# Side-chain changes in a minibinder against a plasmid stabilization system protein

Target, plasmid stabilization system protein: MPPYRISNAARADIVDILRLSQTQFGDQARQRYQALILAALQAIADTPYRIGSHDRDELAPGLRSYHLIYSRQQAKQTHGTVKSPRHIVFYRVANDDVIEVVRLLHDAMEVQLHLPND

Starting binder: SLKPDEEDFADMTVEDWYAAMEEVYALKEEALSTKDPKARRKIKNEAAYKLDGMEYYIGNLAGESLSEEELKEVDDELDKFVDDKEYLSLLQ

The predicted pose of the binder on its target:
Amino acid sequence: MPPYRISNAARADIVDILRLSQTQFGDQARQRYQALILAALQAIADTPYRIGSHDRDELAPGLRSYHLIYSRQQAKQTHGTVKSPRHIVFYRVANDDVIEVVRLLHDAMEVQLHLPND
Amino acid sequence: SLKPDEEDFADMTVEDWYAAMEEVYALKEEALSTKDPKARRKIKNEAAYKLDGMEYYIGNLAGESLSEEELKEVDDELDKFVDDKEYLSLLQ
């Protein structure tokens, strides 16, 4: 099991995403979105360069992105899946293949404005 | 630009839903043919907004107006669109 580490900023992103989902669509929608996020993080940890993962060196050195939609089917719950997930996981593959989760951002955002400057 | 307010979608009918389906296919084709990254992102964001409304309809409104067979039809059509490889290529 390769571990992943979630930064404080990414933890805040996850909390906000799930709170919004709960508020707007109820507890079952929140549970589906939570399952989706967990499936995506596990997928990245298992196969860091998988289909749906993209090199984003133009945004920051070593950065990769993975849109949650690529884990939609693996996250299927008894009551369905998230149909149109809107968030992208930004991460790096550190030494020894440890995954550092940097942010989870909405796909409509201008990403450069929400990443740390180097 | 977080998730839109659910009030934006509260009046959607099944006719609006199918019209939105036609629109998202058109937006997909337009985005695929647009080279300028900023213009392409704007088109993609418009499609994503319409998809949000279509998902809201299925989850919140369709059960009061559609038969089980009709619900399965709209659910399957939305799955077909969001699983399309050309559409997925726009989401990186």

All structures and binding effects described here are computed, not measured.

## 1. Binder positions 51 and 52

With tyrosine in place of Leu51 and glycine in place of Asp52, the complex is predicted to be looser than with the starting binder, which remains the current lead. Leu51 only grazes target Ser84, whereas Asp52 forms a salt bridge with target Arg86. The mutant cannot be placed reliably. Glycine removes the charge and may destabilize helix 3, but its effect cannot be separated from the tyrosine's.

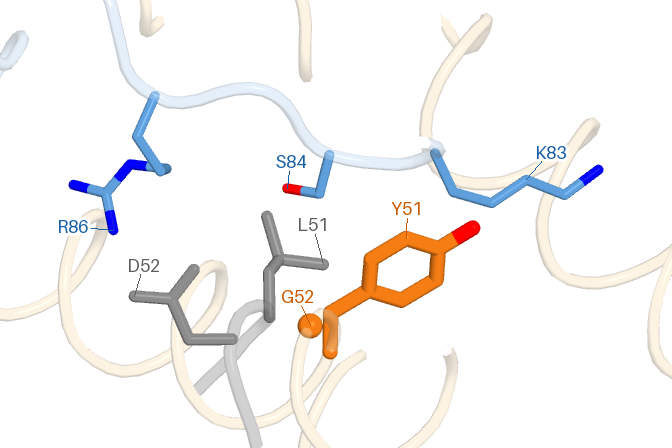
Tyrosine and glycine in place of binder Leu51 and Asp52, with old side chains gray, new ones orange, and target Lys83, Ser84 and Arg86 blue. In every panel, a dashed line is a polar contact in that particular model; the text goes by what most predictions agree on, which may be fewer bonds.

## 2. Binder position 88

Phenylalanine in place of Leu88 lowers the binder's predicted potency and is not kept. Leu88, in helix 5, rests against target Ile69 and Tyr70 and makes a backbone hydrogen bond to the latter. The mutant has no dependable pose, suggesting that this hydrophobic patch accommodates leucine better than a rigid, larger ring.

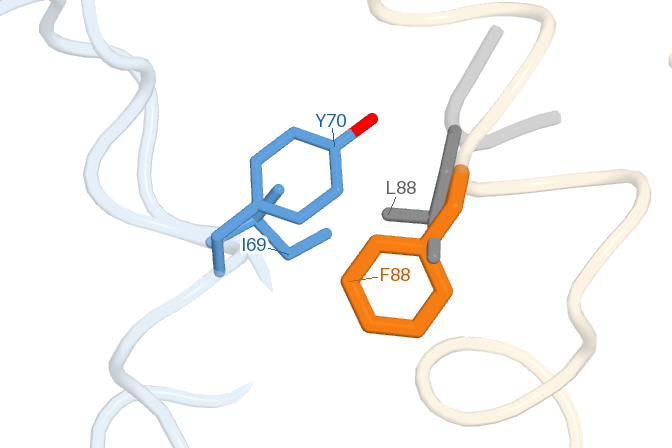
Phenylalanine in place of binder Leu88, with target Ile69 and Tyr70.

## 3. Binder position 83

The computed effect of asparagine in place of Asp83 is reduced target engagement, so the current lead stands. Asp83, in helix 4, forms a salt bridge with target Arg72. The mutant's contacts are uncertain, but asparagine is similar in size and neutral, which points to the lost charge.

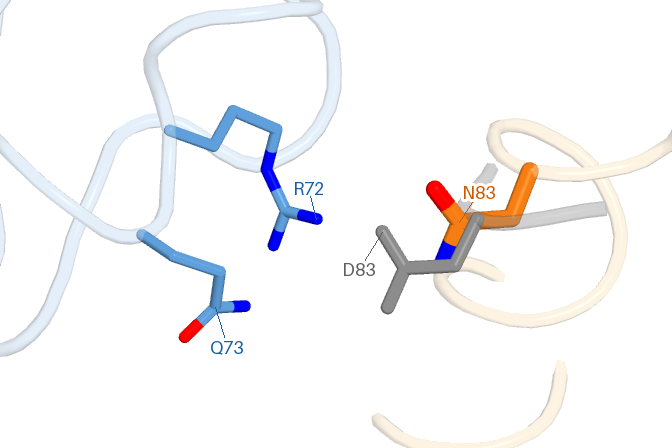
Asparagine in place of binder Asp83, with target Arg72 and Gln73.

## 4. Binder positions 51 and 79

The mutant bearing asparagine in place of Leu51 and leucine in place of Asp79 is expected to form a looser complex and is set aside. Asp79 pairs with target Arg72 and Lys83, whose charges leucine cannot balance. That loss is a plausible cause, although no reliable pose emerges and the change at position 51 may contribute.

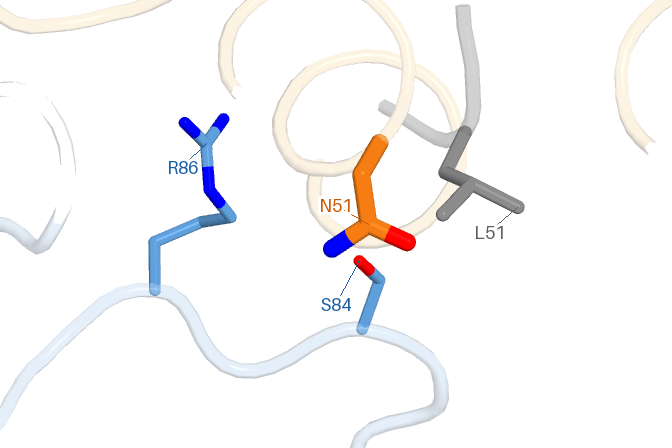
Asparagine in place of binder Leu51, overlaid on the current lead's pose, with target Ser84 and Arg86.

## 5. Binder positions 2 and 92

Aspartate in place of Leu2 and asparagine in place of Gln92 leave predicted potency about the same, and neither is kept. Leu2 brushes target Leu20, His106 and Met109, while Asp2 finds no stable partner. Gln92 lies against target His54, while Asn92 only skims it and target Tyr70. These terminal contacts appear to contribute little.

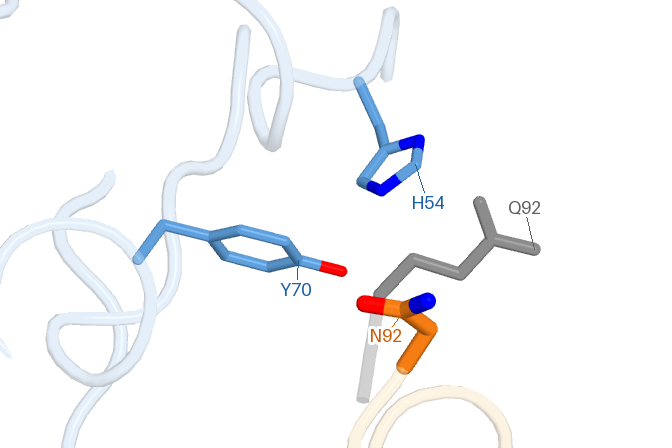
Asparagine in place of binder Gln92, with target His54 and Tyr70.

## 6. Binder positions 44 and 49

With arginine in place of Lys44 and histidine in place of Tyr49, modelled engagement improves, and this mutant becomes the current lead. Lys44 has no persistent contact, but Arg44 donates a hydrogen bond to the backbone of target Asp107. Either residue at position 49 just reaches target Arg86. Arginine's longer reach could explain the gain, though neither change is tested alone.

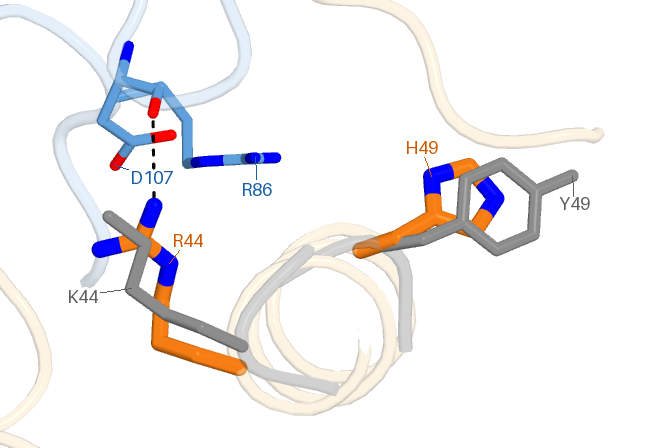
Arginine and histidine in place of binder Lys44 and Tyr49, with target Arg86 and Asp107.

## 7. Binder position 52

With glutamate in place of Asp52, the predicted complex is far tighter, and the change is carried forward. Both acids lie against target Arg86 and form a salt bridge with it, but binder Ala48 now adds a backbone hydrogen bond to target Ser84. Glutamate's extra methylene and greater helix propensity may let helix 3 seat better while preserving the charge pair.

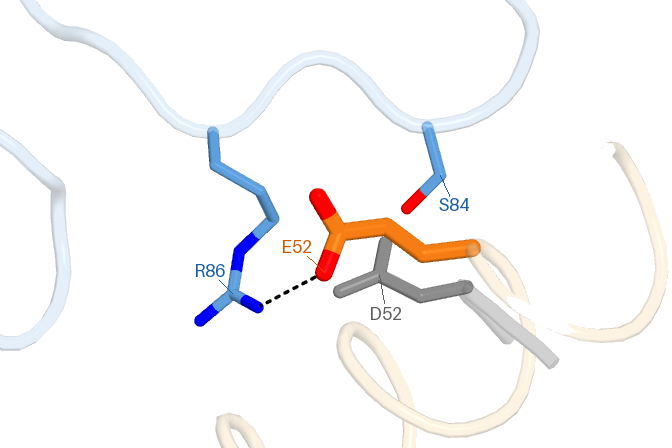
Glutamate in place of binder Asp52, with target Ser84 and Arg86.

## 8. Binder positions 48 and 82

Methionine in place of both Ala48 and Val82 is predicted to render the binder far less potent, so the current lead is retained. Ala48 sits against target Arg86 while bonding to target Ser84, and Val82 contacts target Arg72. The mutant has no trustworthy pose. Long side chains may crowd either site or both.

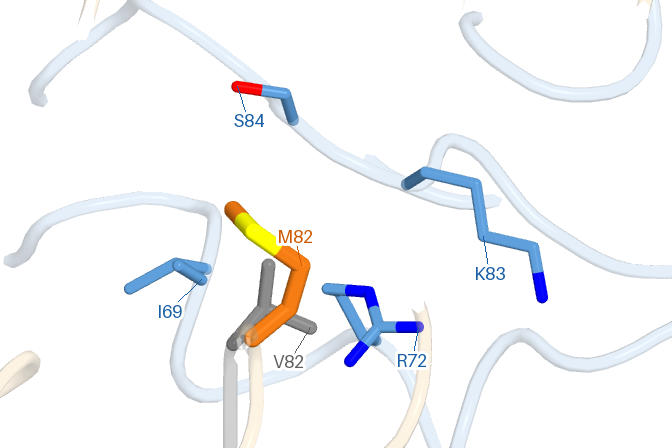
Methionine in place of binder Val82, with target Ile69, Arg72, Lys83 and Ser84.

## 9. Binder positions 3 and 92

For isoleucine in place of Lys3 and asparagine in place of Gln92, computed engagement is comparable to that of the current lead, which stays. Position 3 trades a faint contact with target Gln24 for packing against target Phe25. Where Gln92 grazes target His54, Asn92 rests on it and hydrogen-bonds to it and target Tyr70. Binder Arg41 also gains bonds to the backbone of target Asp107 and Met109. Why these additions bring no predicted benefit is unclear.

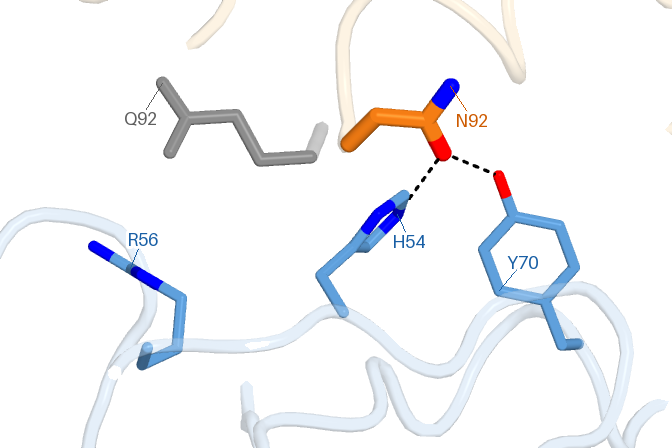
Asparagine in place of binder Gln92, with target His54, Arg56 and Tyr70.

## 10. Binder position 3

Histidine in place of Lys3 is expected to make the binder neither more nor less potent and is not adopted. His3 leans on target Leu20, whereas Lys3 only brushes target Gln24. This loop position seems to tolerate quite different side chains.

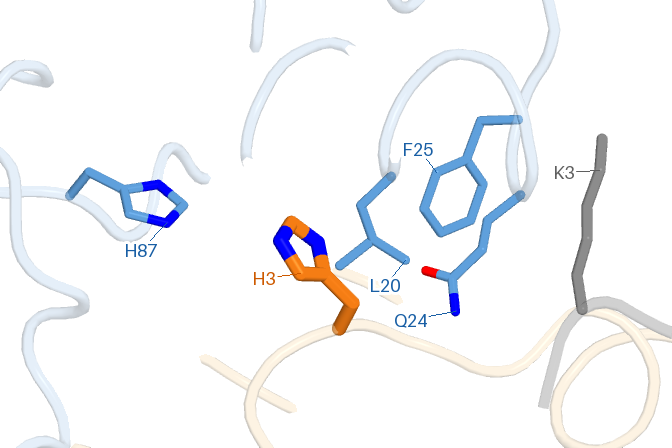
Histidine in place of binder Lys3, with the old binder overlaid on the new pose and target Leu20, Gln24, Phe25 and His87 drawn.

## 11. Binder position 6

The predicted effect of alanine in place of Glu6 is improved engagement, making this mutant the current lead. Glu6 has no lasting contact, while Ala6 packs against target Phe25 and makes a backbone hydrogen bond to target Gln24. Binder Pro4 and Phe9 now meet target Leu20 and Phe25, respectively, and binder Arg41 bonds to the backbone of target Asp107. A small, uncharged side chain probably lets helix 1 approach the hydrophobic surface.

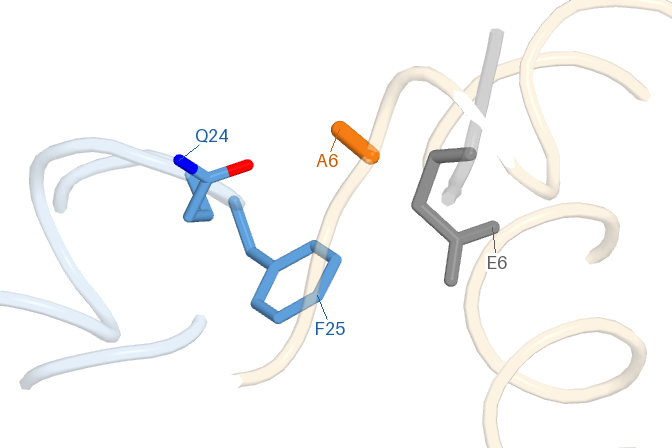
Alanine in place of binder Glu6, with target Gln24 and Phe25.

## 12. Binder positions 2 and 56

With threonine in place of Leu2 and isoleucine in place of Tyr56, the modelled complex is looser, and both changes are dropped. Thr2 loses leucine's packing against target His106 and Ala108, while Ile56, like tyrosine, contacts target Phe25. Binder Pro4 leaves target Leu20 and Phe25, and binder Ala6 loses its bond to target Gln24. The N-terminal segment seems to shift, and either change could be responsible.

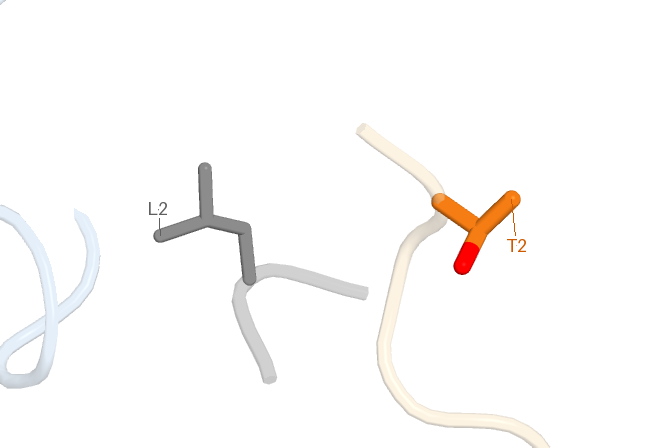
Threonine in place of binder Leu2, with the old binder overlaid on the new pose and no target residue near enough to draw.

## 13. Binder position 82

Tyrosine in place of Val82 sharply lowers predicted potency and is not kept. Val82 sits against target Arg72, and the mutant cannot be positioned with confidence. Limited room beside the salt bridges of helix 4 would explain this result and would also fit mutant 8.

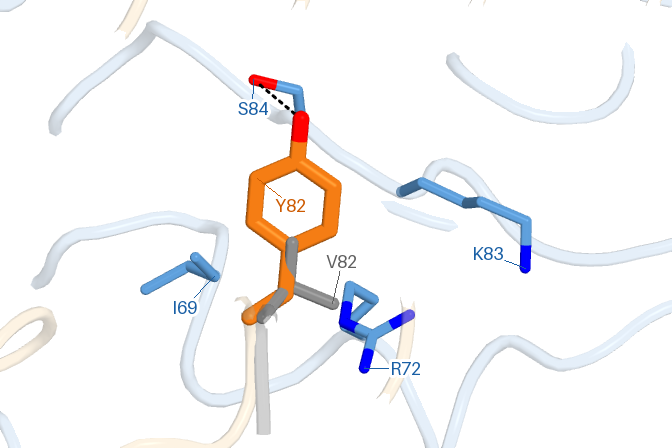
Tyrosine in place of binder Val82, with target Ile69, Arg72, Lys83 and Ser84.

## 14. Binder position 45

With lysine in place of Asn45, computed engagement is greatly reduced, and the current lead holds. Asn45 rests on target Ala108, but Lys45 only skims target Asp107. Binder Arg44 gains a salt bridge to that aspartate, yet binder Arg41 loses its bonds to the backbone of target Asp107 and Met109, and binder Ala6 leaves target Phe25. A long cation near these arginines may disturb the fit.

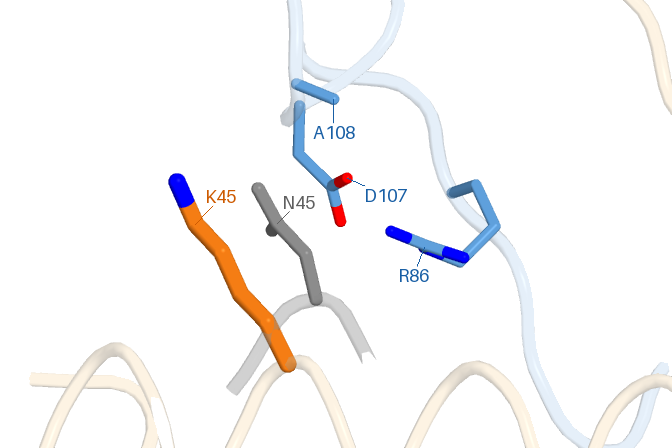
Lysine in place of binder Asn45, with target Arg86, Asp107 and Ala108.

## 15. Binder positions 49 and 59

The mutant bearing tyrosine in place of His49 and asparagine in place of Gly59 is predicted to form a tighter complex and becomes the current lead. The restored Tyr49, like histidine, grazes target Arg86. Asn59 lightly touches target Arg32 where glycine has no stable contact, and binder Leu2 gains a backbone hydrogen bond to target His106. Replacing glycine may steady helix 3, but the contacts do not identify which change helps.

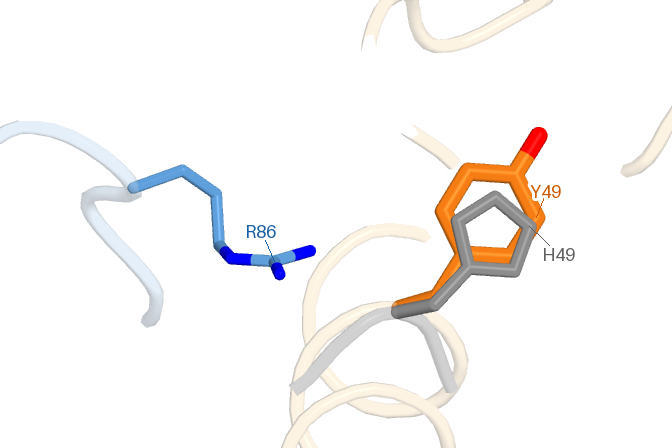
Tyrosine in place of binder His49, with target Arg86.

## 16. Binder position 2

Aspartate in place of Leu2 leaves expected potency essentially unchanged, and leucine stays. Asp2 keeps the packing and backbone hydrogen bond with target His106 but gives up target Ala108 and Met109. As in mutant 5, a hydrophobic side chain here appears dispensable.

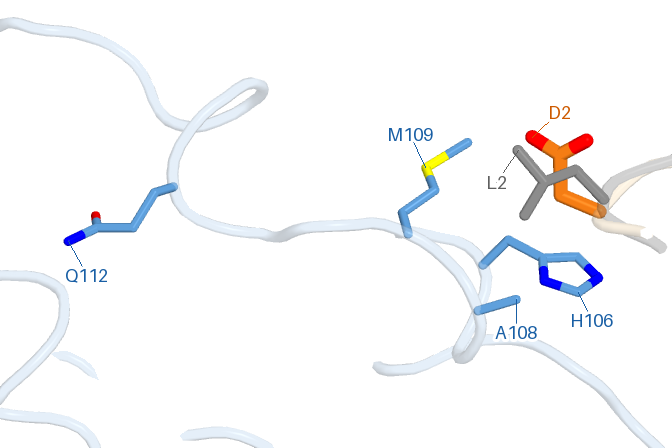
Aspartate in place of binder Leu2, with target His106, Ala108, Met109 and Gln112.

## 17. Binder positions 51 and 75

The modelled effect of histidine in place of Leu51 and glutamine in place of Asp75 is greatly reduced engagement, so neither is adopted. Leu51 scarcely reaches target Ser84, while Asp75 forms a salt bridge with target Lys83. No reliable pose is obtained. The lost charge is a likely cause, but every mutant altering Leu51 fares worse, so that residue may matter too.

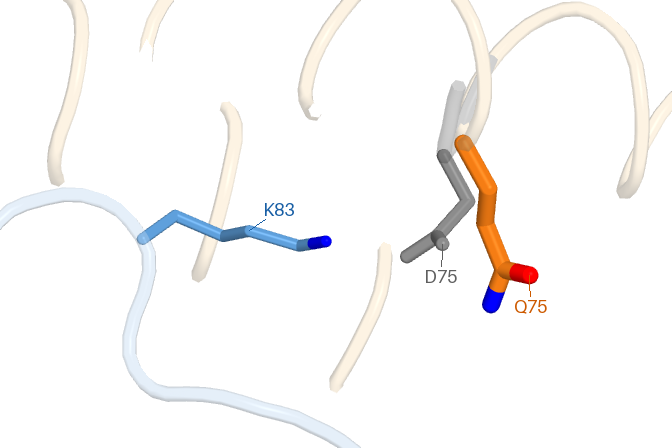
Glutamine in place of binder Asp75, overlaid on the current lead's pose, with target Lys83.

## Final design and target preferences

Mutant 15 is the best overall and is predicted to bind far better than the starting binder. It carries alanine in place of Glu6, arginine in place of Lys44, glutamate in place of Asp52 and asparagine in place of Gly59, and its interface is modelled with confidence.

Final binder: SLKPDAEDFADMTVEDWYAAMEEVYALKEEALSTKDPKARRKIRNEAAYKLEGMEYYINNLAGESLSEEELKEVDDELDKFVDDKEYLSLLQ

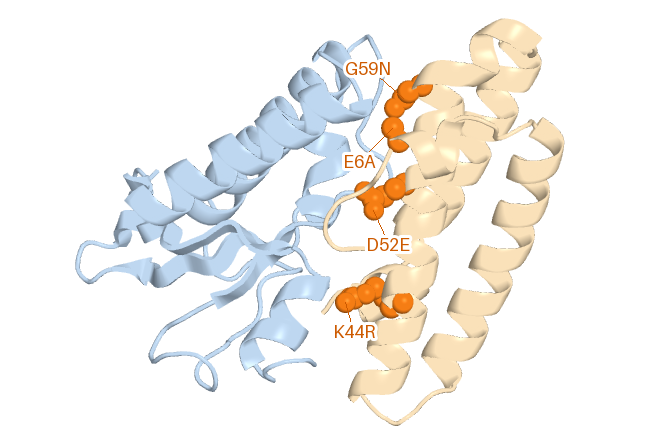
The final complex, with the target pale blue, the binder pale orange and side chains differing from the start as orange spheres.

The predictions favor acidic binder residues facing the target's basic ones: Glu52 against Arg86, and Asp75, Asp79 and Asp83 against Arg72 and Lys83. Glutamate is strongly preferred to aspartate at position 52. Every mutant that removes one of these charges ranks lower, although only the loss at position 83 is tested alone. Binder Arg41 and Glu55 add hydrogen bonds to the target backbone.

The predictions also favor compact nonpolar binder side chains: Ala6 on target Phe25, Val82 on target Arg72, Leu88 on target Ile69 and Tyr70, and possibly Ala48 on target Arg86. They argue against glutamate at binder position 6, lysine at 45, and aromatic bulk at 82 or 88. The changes tried at binder positions 2, 3 and 92 offer no predicted gain, even when they add contacts.